# Substitutions in a nanobody against the RpfC HPt domain

The target was the HPt domain of the sensory/regulatory protein RpfC from Xanthomonas campestris pv. campestris.

Target sequence: GEEFERQFVRQCLDDAQNCVGDIERDGTCSDWEQLRESAHALRGVASNLGLAQVASSGGELMRMADWQLQAEWRLRLSTLREQLKAGKDALDAR

Starting nanobody, numbered sequentially along the chain: QLQLVESGGGLVQPGGSLRLSCEASGFIFSLAFMYWYRQAPGKQRELVAFIDPFGNTLYADSVKGRFTISRDNAKNTVYLQMNSLRPEDTAIYYCVTLDIVDGPKVQYWGKGTPVTVSS

This is the structural model for those sequences.
């Protein structure tokens, strides 16, 4: 029903936020293999929410080499946060 | 108000050199992560060079050995020295920073400075 769907969306949004937090931790620790795994999880959750931009960004992170992640991870995290906020706002407006 | 102003772009022949500058204001420059990106017509933006607050640098493979990023914290300026320029370096070059107060939150992009490498 509608309440179940609302709870599912809220749980998926929480999971996405946790994945973004994991990406921040992984980048801070320079653990690039783990960061790619966290990005993989984010892509899956974002796809369930229909957040195409977040899923695309997660997919890009999954394909980045260690040197690219070392240089870009903070900037990519900023993009992810903006995209997830926009997606949450769009879902809340429904 | 955070501002990034690029300069130093122009038209140059293959094999030539240019030095790009990016003057920054409105944040603590000495703590900033600074980037040069470029975008050629019809292509996606790509990272060119990166410098962190400690002076560590990274470069895209396509520019290694030809480009050098540096920073002058006294002048709140980041530079990109571009040597041995090639036609494929033709692009708009953007200075980029990340505001990291309370974690990564907001990206700032300059207006860009065009570089054309042509005979």
């Amino acid at each position: 029903g509608e309440e179940f769907e609302r709870q599912f969306v809220r749980q998926c949004l929480d999971d996405a936020q946790n994945c973004v937090g994991d990406i921040e931790r992984d980048g801070t620790c320079s653990d690039w293999e783990q960061l790619r795994e966290s990005a993989h999880a984010l892509r899956g959750v974002a796809s369930n929410l229909g957040l195409a931009q977040v899923a695309s960004s997660g997919g890009e992170l999954m394909r980045m080499a260690d040197w690219q992640l070392q240089a870009e991870w903070r900037l990519r995290l900023s993009t992810l946060r903006e995209q997830l906020k926009a997606g949450k706002d769009a879902l809340d407006a429904r | 108000q955070l501002q990034l102003v690029e300069s130093g772009g122009g038209l140059v022949q293959p094999g030539g050199s240019l030095r790009l500058s990016c003057e920054a204001s409105g944040f603590i420059f000495s703590l900033a992560f600074m980037y040069w990106y470029r975008q050629a017509p019809g292509k996606q933006r790509e990272l060119v060079a990166f410098i962190d607050p400690f002076g560590n640098t990274l470069y895209a493979d396509s520019v290694k050995g030809r480009f050098t990023i540096s920073r002058d914290n006294a002048k709140n300026t980041v530079y990109l020295q571009m040597n041995s320029l090639r036609p494929e370096d033709t692009a708009i070059y953007y200075c980029v920073t990340l505001d990291i107060v309370d974690g990564p939150k907001v990206q700032y992009w300059g207006k860009g400075t065009p570089v054309t490498v042509s005979s």

All structures were computed, so every effect on binding is a prediction rather than a measurement.

## V96I+P104A+V106L

V96I+P104A+V106L was of interest because it impaired predicted binding. In the starting binder's CDR3, V96 lay against target L75, V106 grazed target S78 and E82, and P104 had no stable contact. The variant could not be placed reliably, and no single substitution could be blamed. The starting design remained the incumbent.

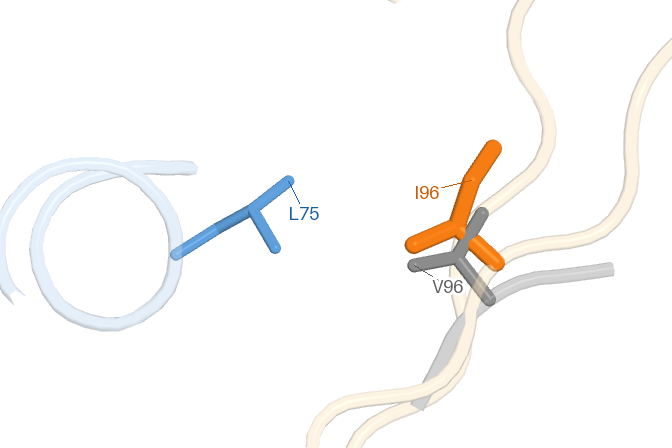
V96I beside target L75, with the old side chain in gray, the new one in orange and the target residue in blue. Throughout, dashed lines are the polar contacts of just the one model drawn; the description keeps to bonds found in a majority of the models.

## Y35I

Variant Y35I, modelled against the target, showed a large loss in affinity. The CDR1 tyrosine had rested on target L75, and isoleucine gave no dependable binding mode. A shorter, branched side chain probably could not replace the ring's broad surface.

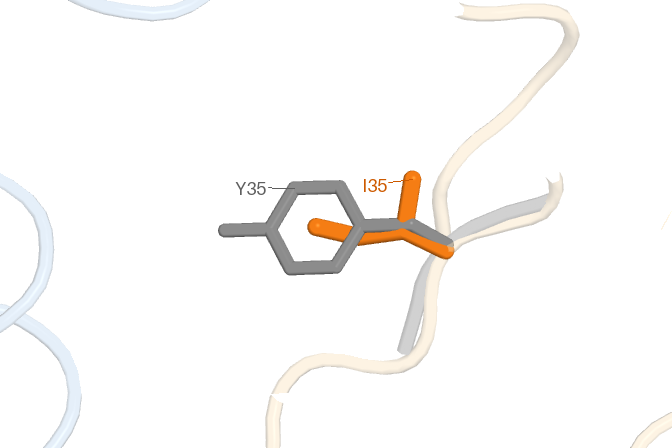
Y35I, with the old binder superposed on the new pose.

## V96W

When V96W was applied, predicted binding fell sharply. Valine had touched target L75, whereas the tryptophan variant had no well-defined placement. The bulky indole may have needed more room than this position offered.

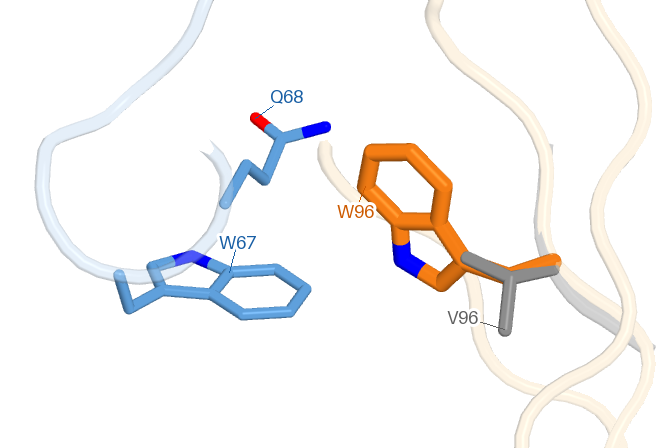
V96W with target W67 and Q68, the old binder overlaid on the new pose.

## Q107E

Q107E merited a look because it severely impaired predicted binding. Binder Q107, in CDR3, had packed against target L75 and S78 and hydrogen-bonded to T79 and the L75 backbone. Glutamate yielded no reliable complex. Its shape is similar, but it cannot donate a side-chain hydrogen bond, and its charge was probably costly beside a leucine.

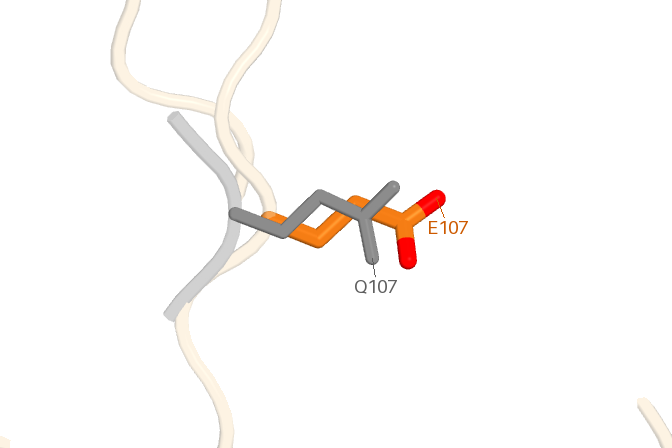
Q107E, with the old binder aligned to the new pose.

## Q107I

Assessed against the target, Q107I gave a slight loss in predicted affinity. Isoleucine kept the packing against target L75 and S78 but neither hydrogen bond. Binder V96 and L98 lost contact with L75, while binder K105 formed a salt bridge with target E24 and approached the like-charged R81. The small penalty suggested that missing hydrogen bonds alone did not explain the glutamate result.

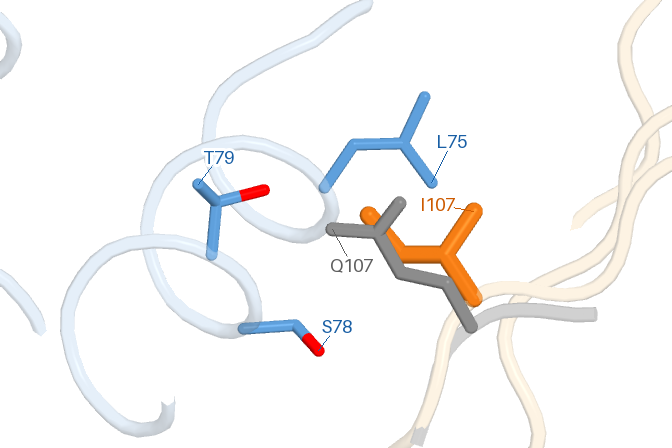
Q107I with target L75, S78 and T79.

## Y35M

With Y35M applied, computed binding dropped steeply. Tyrosine's contact with target L75 gave way to an uncertain placement. Flexible methionine thus fared like branched isoleucine, implying that hydrophobicity alone was insufficient here.

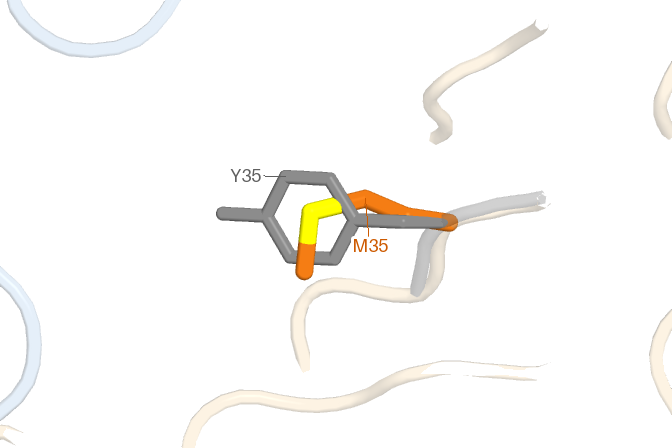
Y35M, with the old binder superposed on the new pose.

## F33P

F33P was notable for weakening predicted binding. The CDR1 phenylalanine had lain against target R74, an arrangement that suits arginine's flat, charged end, whereas proline made no lasting contact. Binder P104 now met R74, but framework Y37 lost its contact with target L75. The lost packing plausibly outweighed the gain.

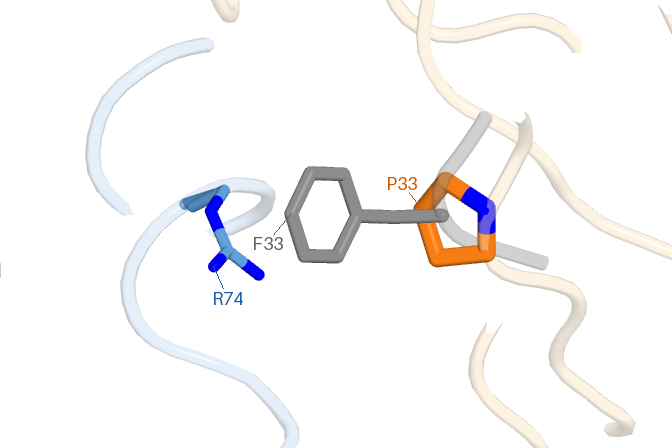
F33P with target R74.

## P104V

Variant P104V showed a large loss in computed affinity. Binder P104 had no persistent target contact and the variant could not be positioned with confidence, so contacts did not explain the result. An altered CDR3 conformation was one possibility.

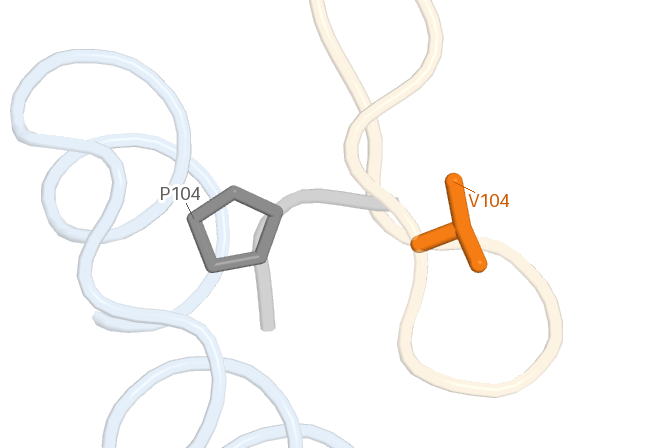
P104V, with the old binder overlaid on the new pose.

## F33P+P104Y+K105D

When F33P+P104Y+K105D was applied to the starting design, predicted binding rose greatly. Binder Y104 packed against target R81, where proline had offered no stable contact. Binder D105 kept the backbone hydrogen bond to target S78 and added a salt bridge with R74. Binder P33 only brushed R74, and V96 lost its contact with target L75.

An aromatic ring and an acid plausibly suited these two arginines better than proline and lysine had. Neither substitution was tested alone, however, and F33P by itself had been unfavorable, so the credit belonged to the combination. This design became the incumbent.

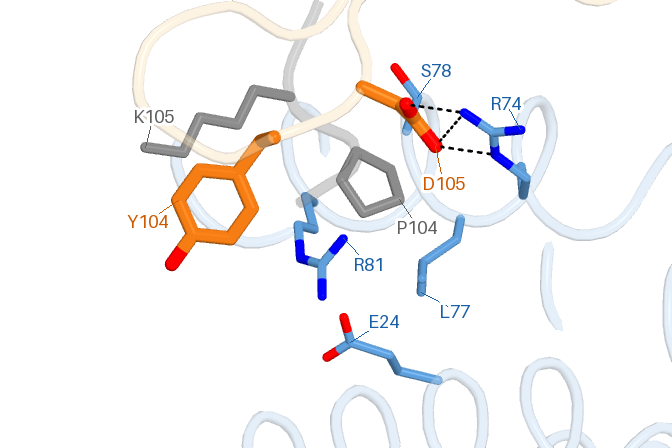
K105D and P104Y with target E24, R74, L77, S78 and R81.

## Q107P

Q107P deserved attention because it reduced predicted binding. Proline still touched target L75 but lost the hydrogen bonds to its backbone and to T79. Binder D105 also lost its backbone bond to target S78, although binder L58 gained contact with target W67. The ring may have distorted this stretch of CDR3.

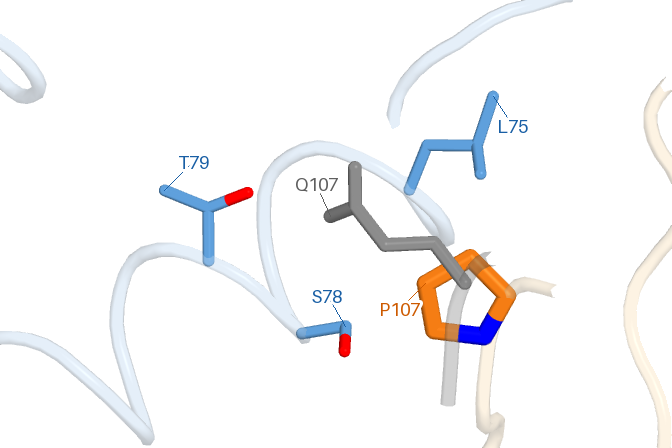
Q107P with target L75, S78 and T79.

## F54G

Variant F54G, modelled against the target, gave a slight gain in affinity. Neither residue at this CDR2 position engaged the target consistently, so the contacts offered no explanation. F54G was carried forward.

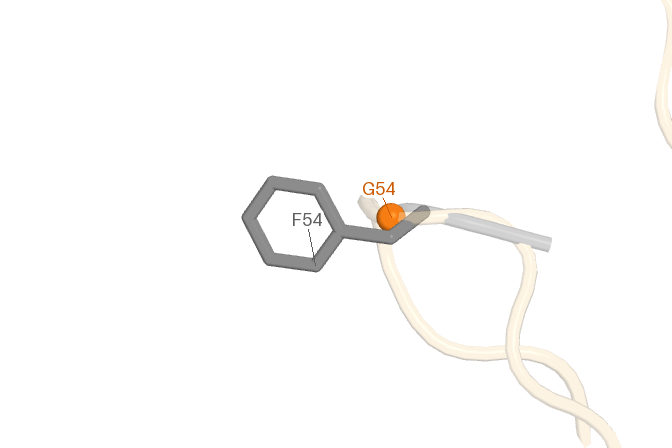
Close-up of F54G in the binder.

## L58I+D105E+Q107I

With L58I+D105E+Q107I applied, predicted binding stayed about flat. Binder I58 added target W67 to the existing Q70 and A71 contacts. Binder E105 preserved the salt bridge to target R74 and the backbone bond to S78, and binder P33 settled against R74. Binder I107 lost glutamine's hydrogen bonds but packed against target L75 and S78. Small gains and losses may have cancelled, and the incumbent was retained.

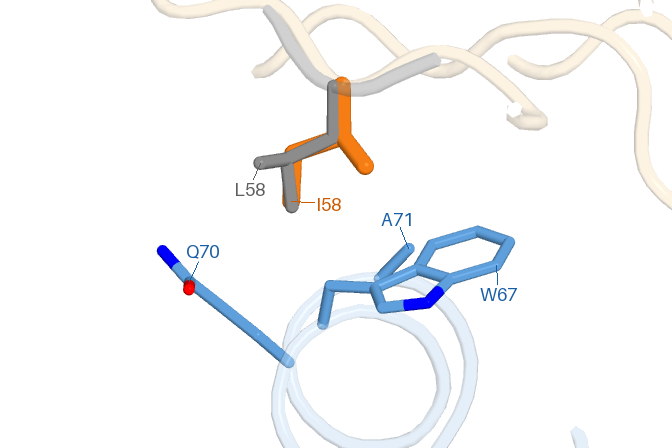
L58I with target W67, Q70 and A71.

## D105H

D105H was of interest because it greatly impaired predicted binding. Histidine still lay against target R74 but lost the salt bridge and the backbone bond to S78. Binder Q107 gained a hydrogen bond to S78, while binder L58 left target Q70. Since glutamate had been tolerated in combination, the result pointed to a need for negative charge at this position.

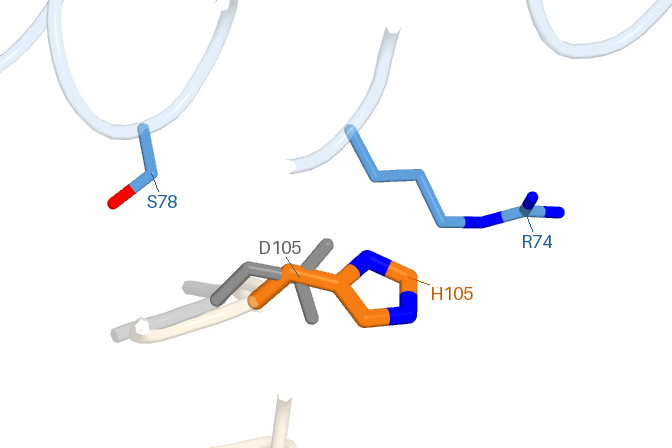
D105H with target R74 and S78.

## L98D

Evaluated against the target, L98D showed a large loss in predicted affinity. The CDR3 leucine had contacted target R74 and L75, and aspartate produced no trustworthy complex. Despite the nearby arginine, this site apparently called for nonpolar packing, perhaps because a carboxylate is costly to remove from water.

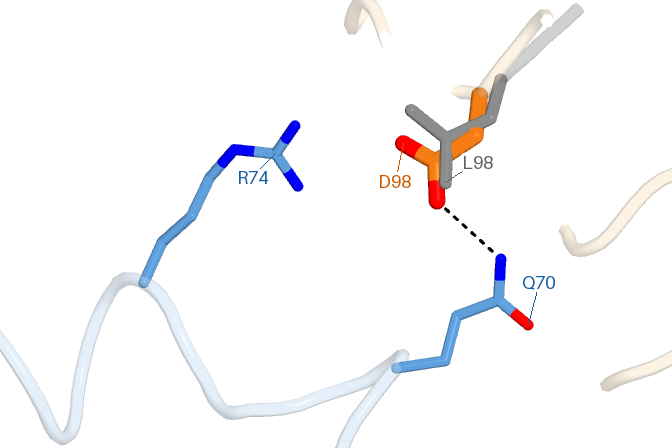
L98D with target Q70 and R74, the old binder superposed on the new pose.

## L58V

When L58V was applied, predicted binding went up. This CDR2 residue kept its contact with target A71 and exchanged Q70 for W67. The compact valine may have fitted better against that more hydrophobic pair. The design became the incumbent.

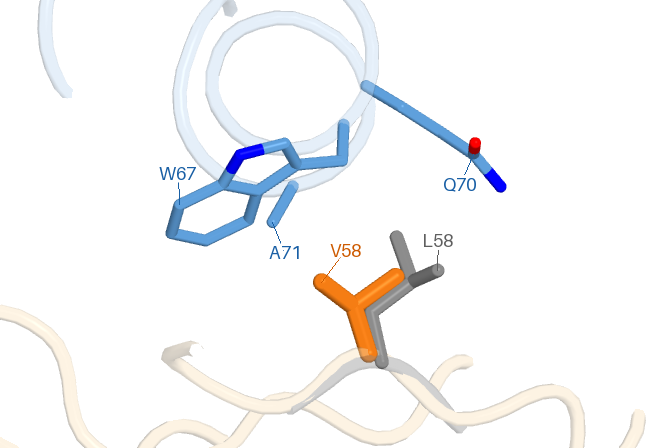
L58V with target W67, Q70 and A71.

## Y59W

Y59W merited a look because it left predicted binding essentially unchanged. Tyrosine and tryptophan both only skimmed target W67, so the larger CDR2 ring apparently added no useful packing. The substitution was not kept.

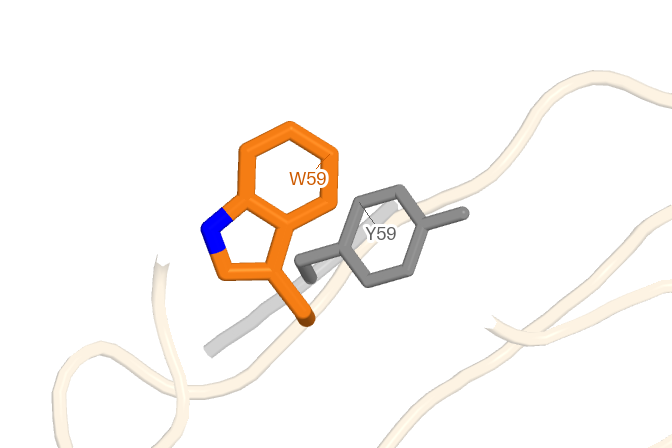
Close-up of Y59W in the binder.

## Q107N

Variant Q107N showed a loss in computed affinity. Asparagine still touched target L75 and hydrogen-bonded to T79, but bonded to S78 in place of the L75 backbone. Binder D105 lost its backbone bond to S78, while binder V96 regained L75. The shorter amide probably could not reproduce glutamine's geometry.

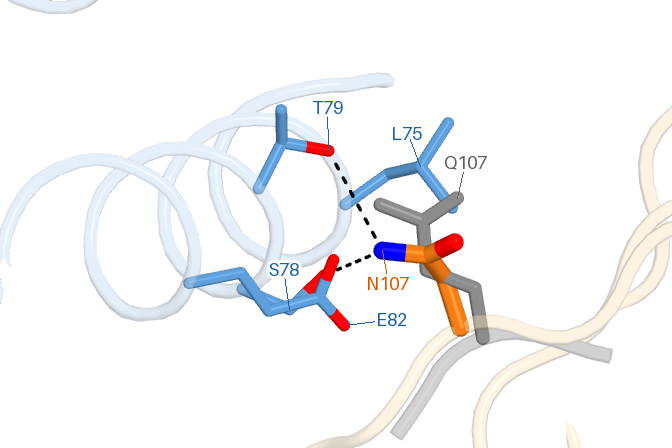
Q107N with target L75, S78, T79 and E82.

## P33W

With P33W applied, predicted binding stayed roughly level. Proline had grazed target R74, whereas tryptophan packed against both W73 and R74. Binder Y35 and Q107 also gained contacts with target A71 and S78, respectively. The contacts did not explain why this added packing brought no benefit, and P33 was retained.

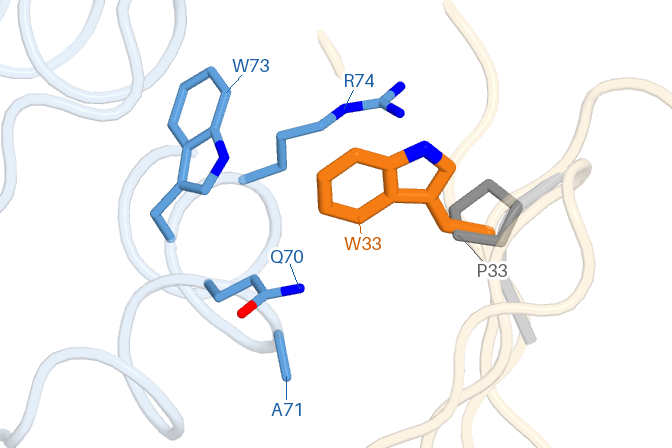
P33W with target Q70, A71, W73 and R74.

## V58K+D105Y+Q107G

V58K+D105Y+Q107G was notable for sharply weakening predicted binding. Binder K58 traded target W67 and A71 for packing and a hydrogen bond with Q70. Binder Y105 lay against target W73 and R74 and kept the backbone bond to S78, but lacked the salt bridge. Binder G107 lost glutamine's hydrogen bonds and scarcely reached target L75 and S78. New contacts from binder Y35 to target A71 and from binder V96 to target L75 evidently did not compensate, and the loss could not be assigned to one substitution.

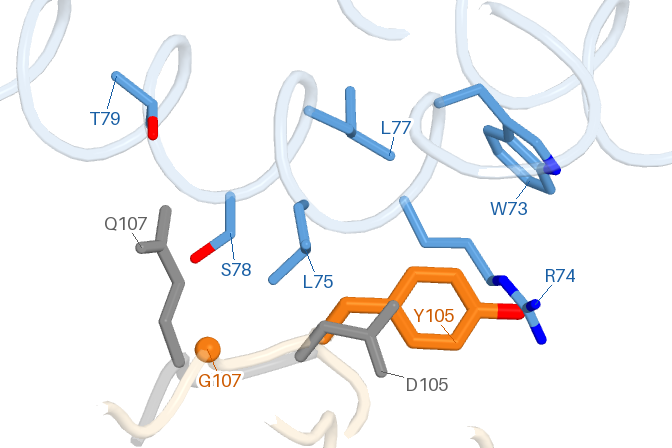
D105Y and Q107G with target W73, R74, L75, L77, S78 and T79.

## F33P+F54G+L58V+P104Y+K105D

The best design overall carried F33P+F54G+L58V+P104Y+K105D. It was predicted to bind far better than the start, and its interface was modelled with confidence.

Final sequence: QLQLVESGGGLVQPGGSLRLSCEASGFIFSLAPMYWYRQAPGKQRELVAFIDPGGNTVYADSVKGRFTISRDNAKNTVYLQMNSLRPEDTAIYYCVTLDIVDGYDVQYWGKGTPVTVSS

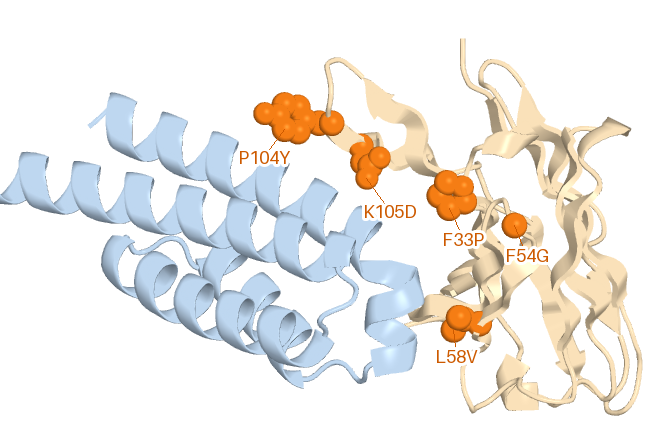
The final complex, with the target in pale blue, the binder in pale orange and side chains that differ from the start as orange spheres.

The predictions favored a binder that covered the helical target surface from W67 to R81 and surrounded L75 with its own Y35, Y37, L98 and Q107. Tyrosine was preferred at binder position 35, which in the final model also hydrogen-bonded to the target A71 backbone. Leucine suited position 98, and glutamine suited 107, where it bonded to target T79 and the L75 backbone. Binder Y37 and L47 engaged target E72, and binder F50 met target A71, although these positions were never varied.

Around that core, the models favored an acid at binder position 105 to pair with target R74, and a small hydrophobic side chain at 58 against target W67 and A71. Tyrosine at 104, against target R81, was supported only as part of a combination, and glycine at 54 helped slightly. Larger rings at 33 and 59 added nothing to the improved binder. The predictions argued against acids at 98 or 107, aliphatic replacements at 35, bulk at 96, valine at 104, proline or asparagine at 107, and loss of the negative charge at 105.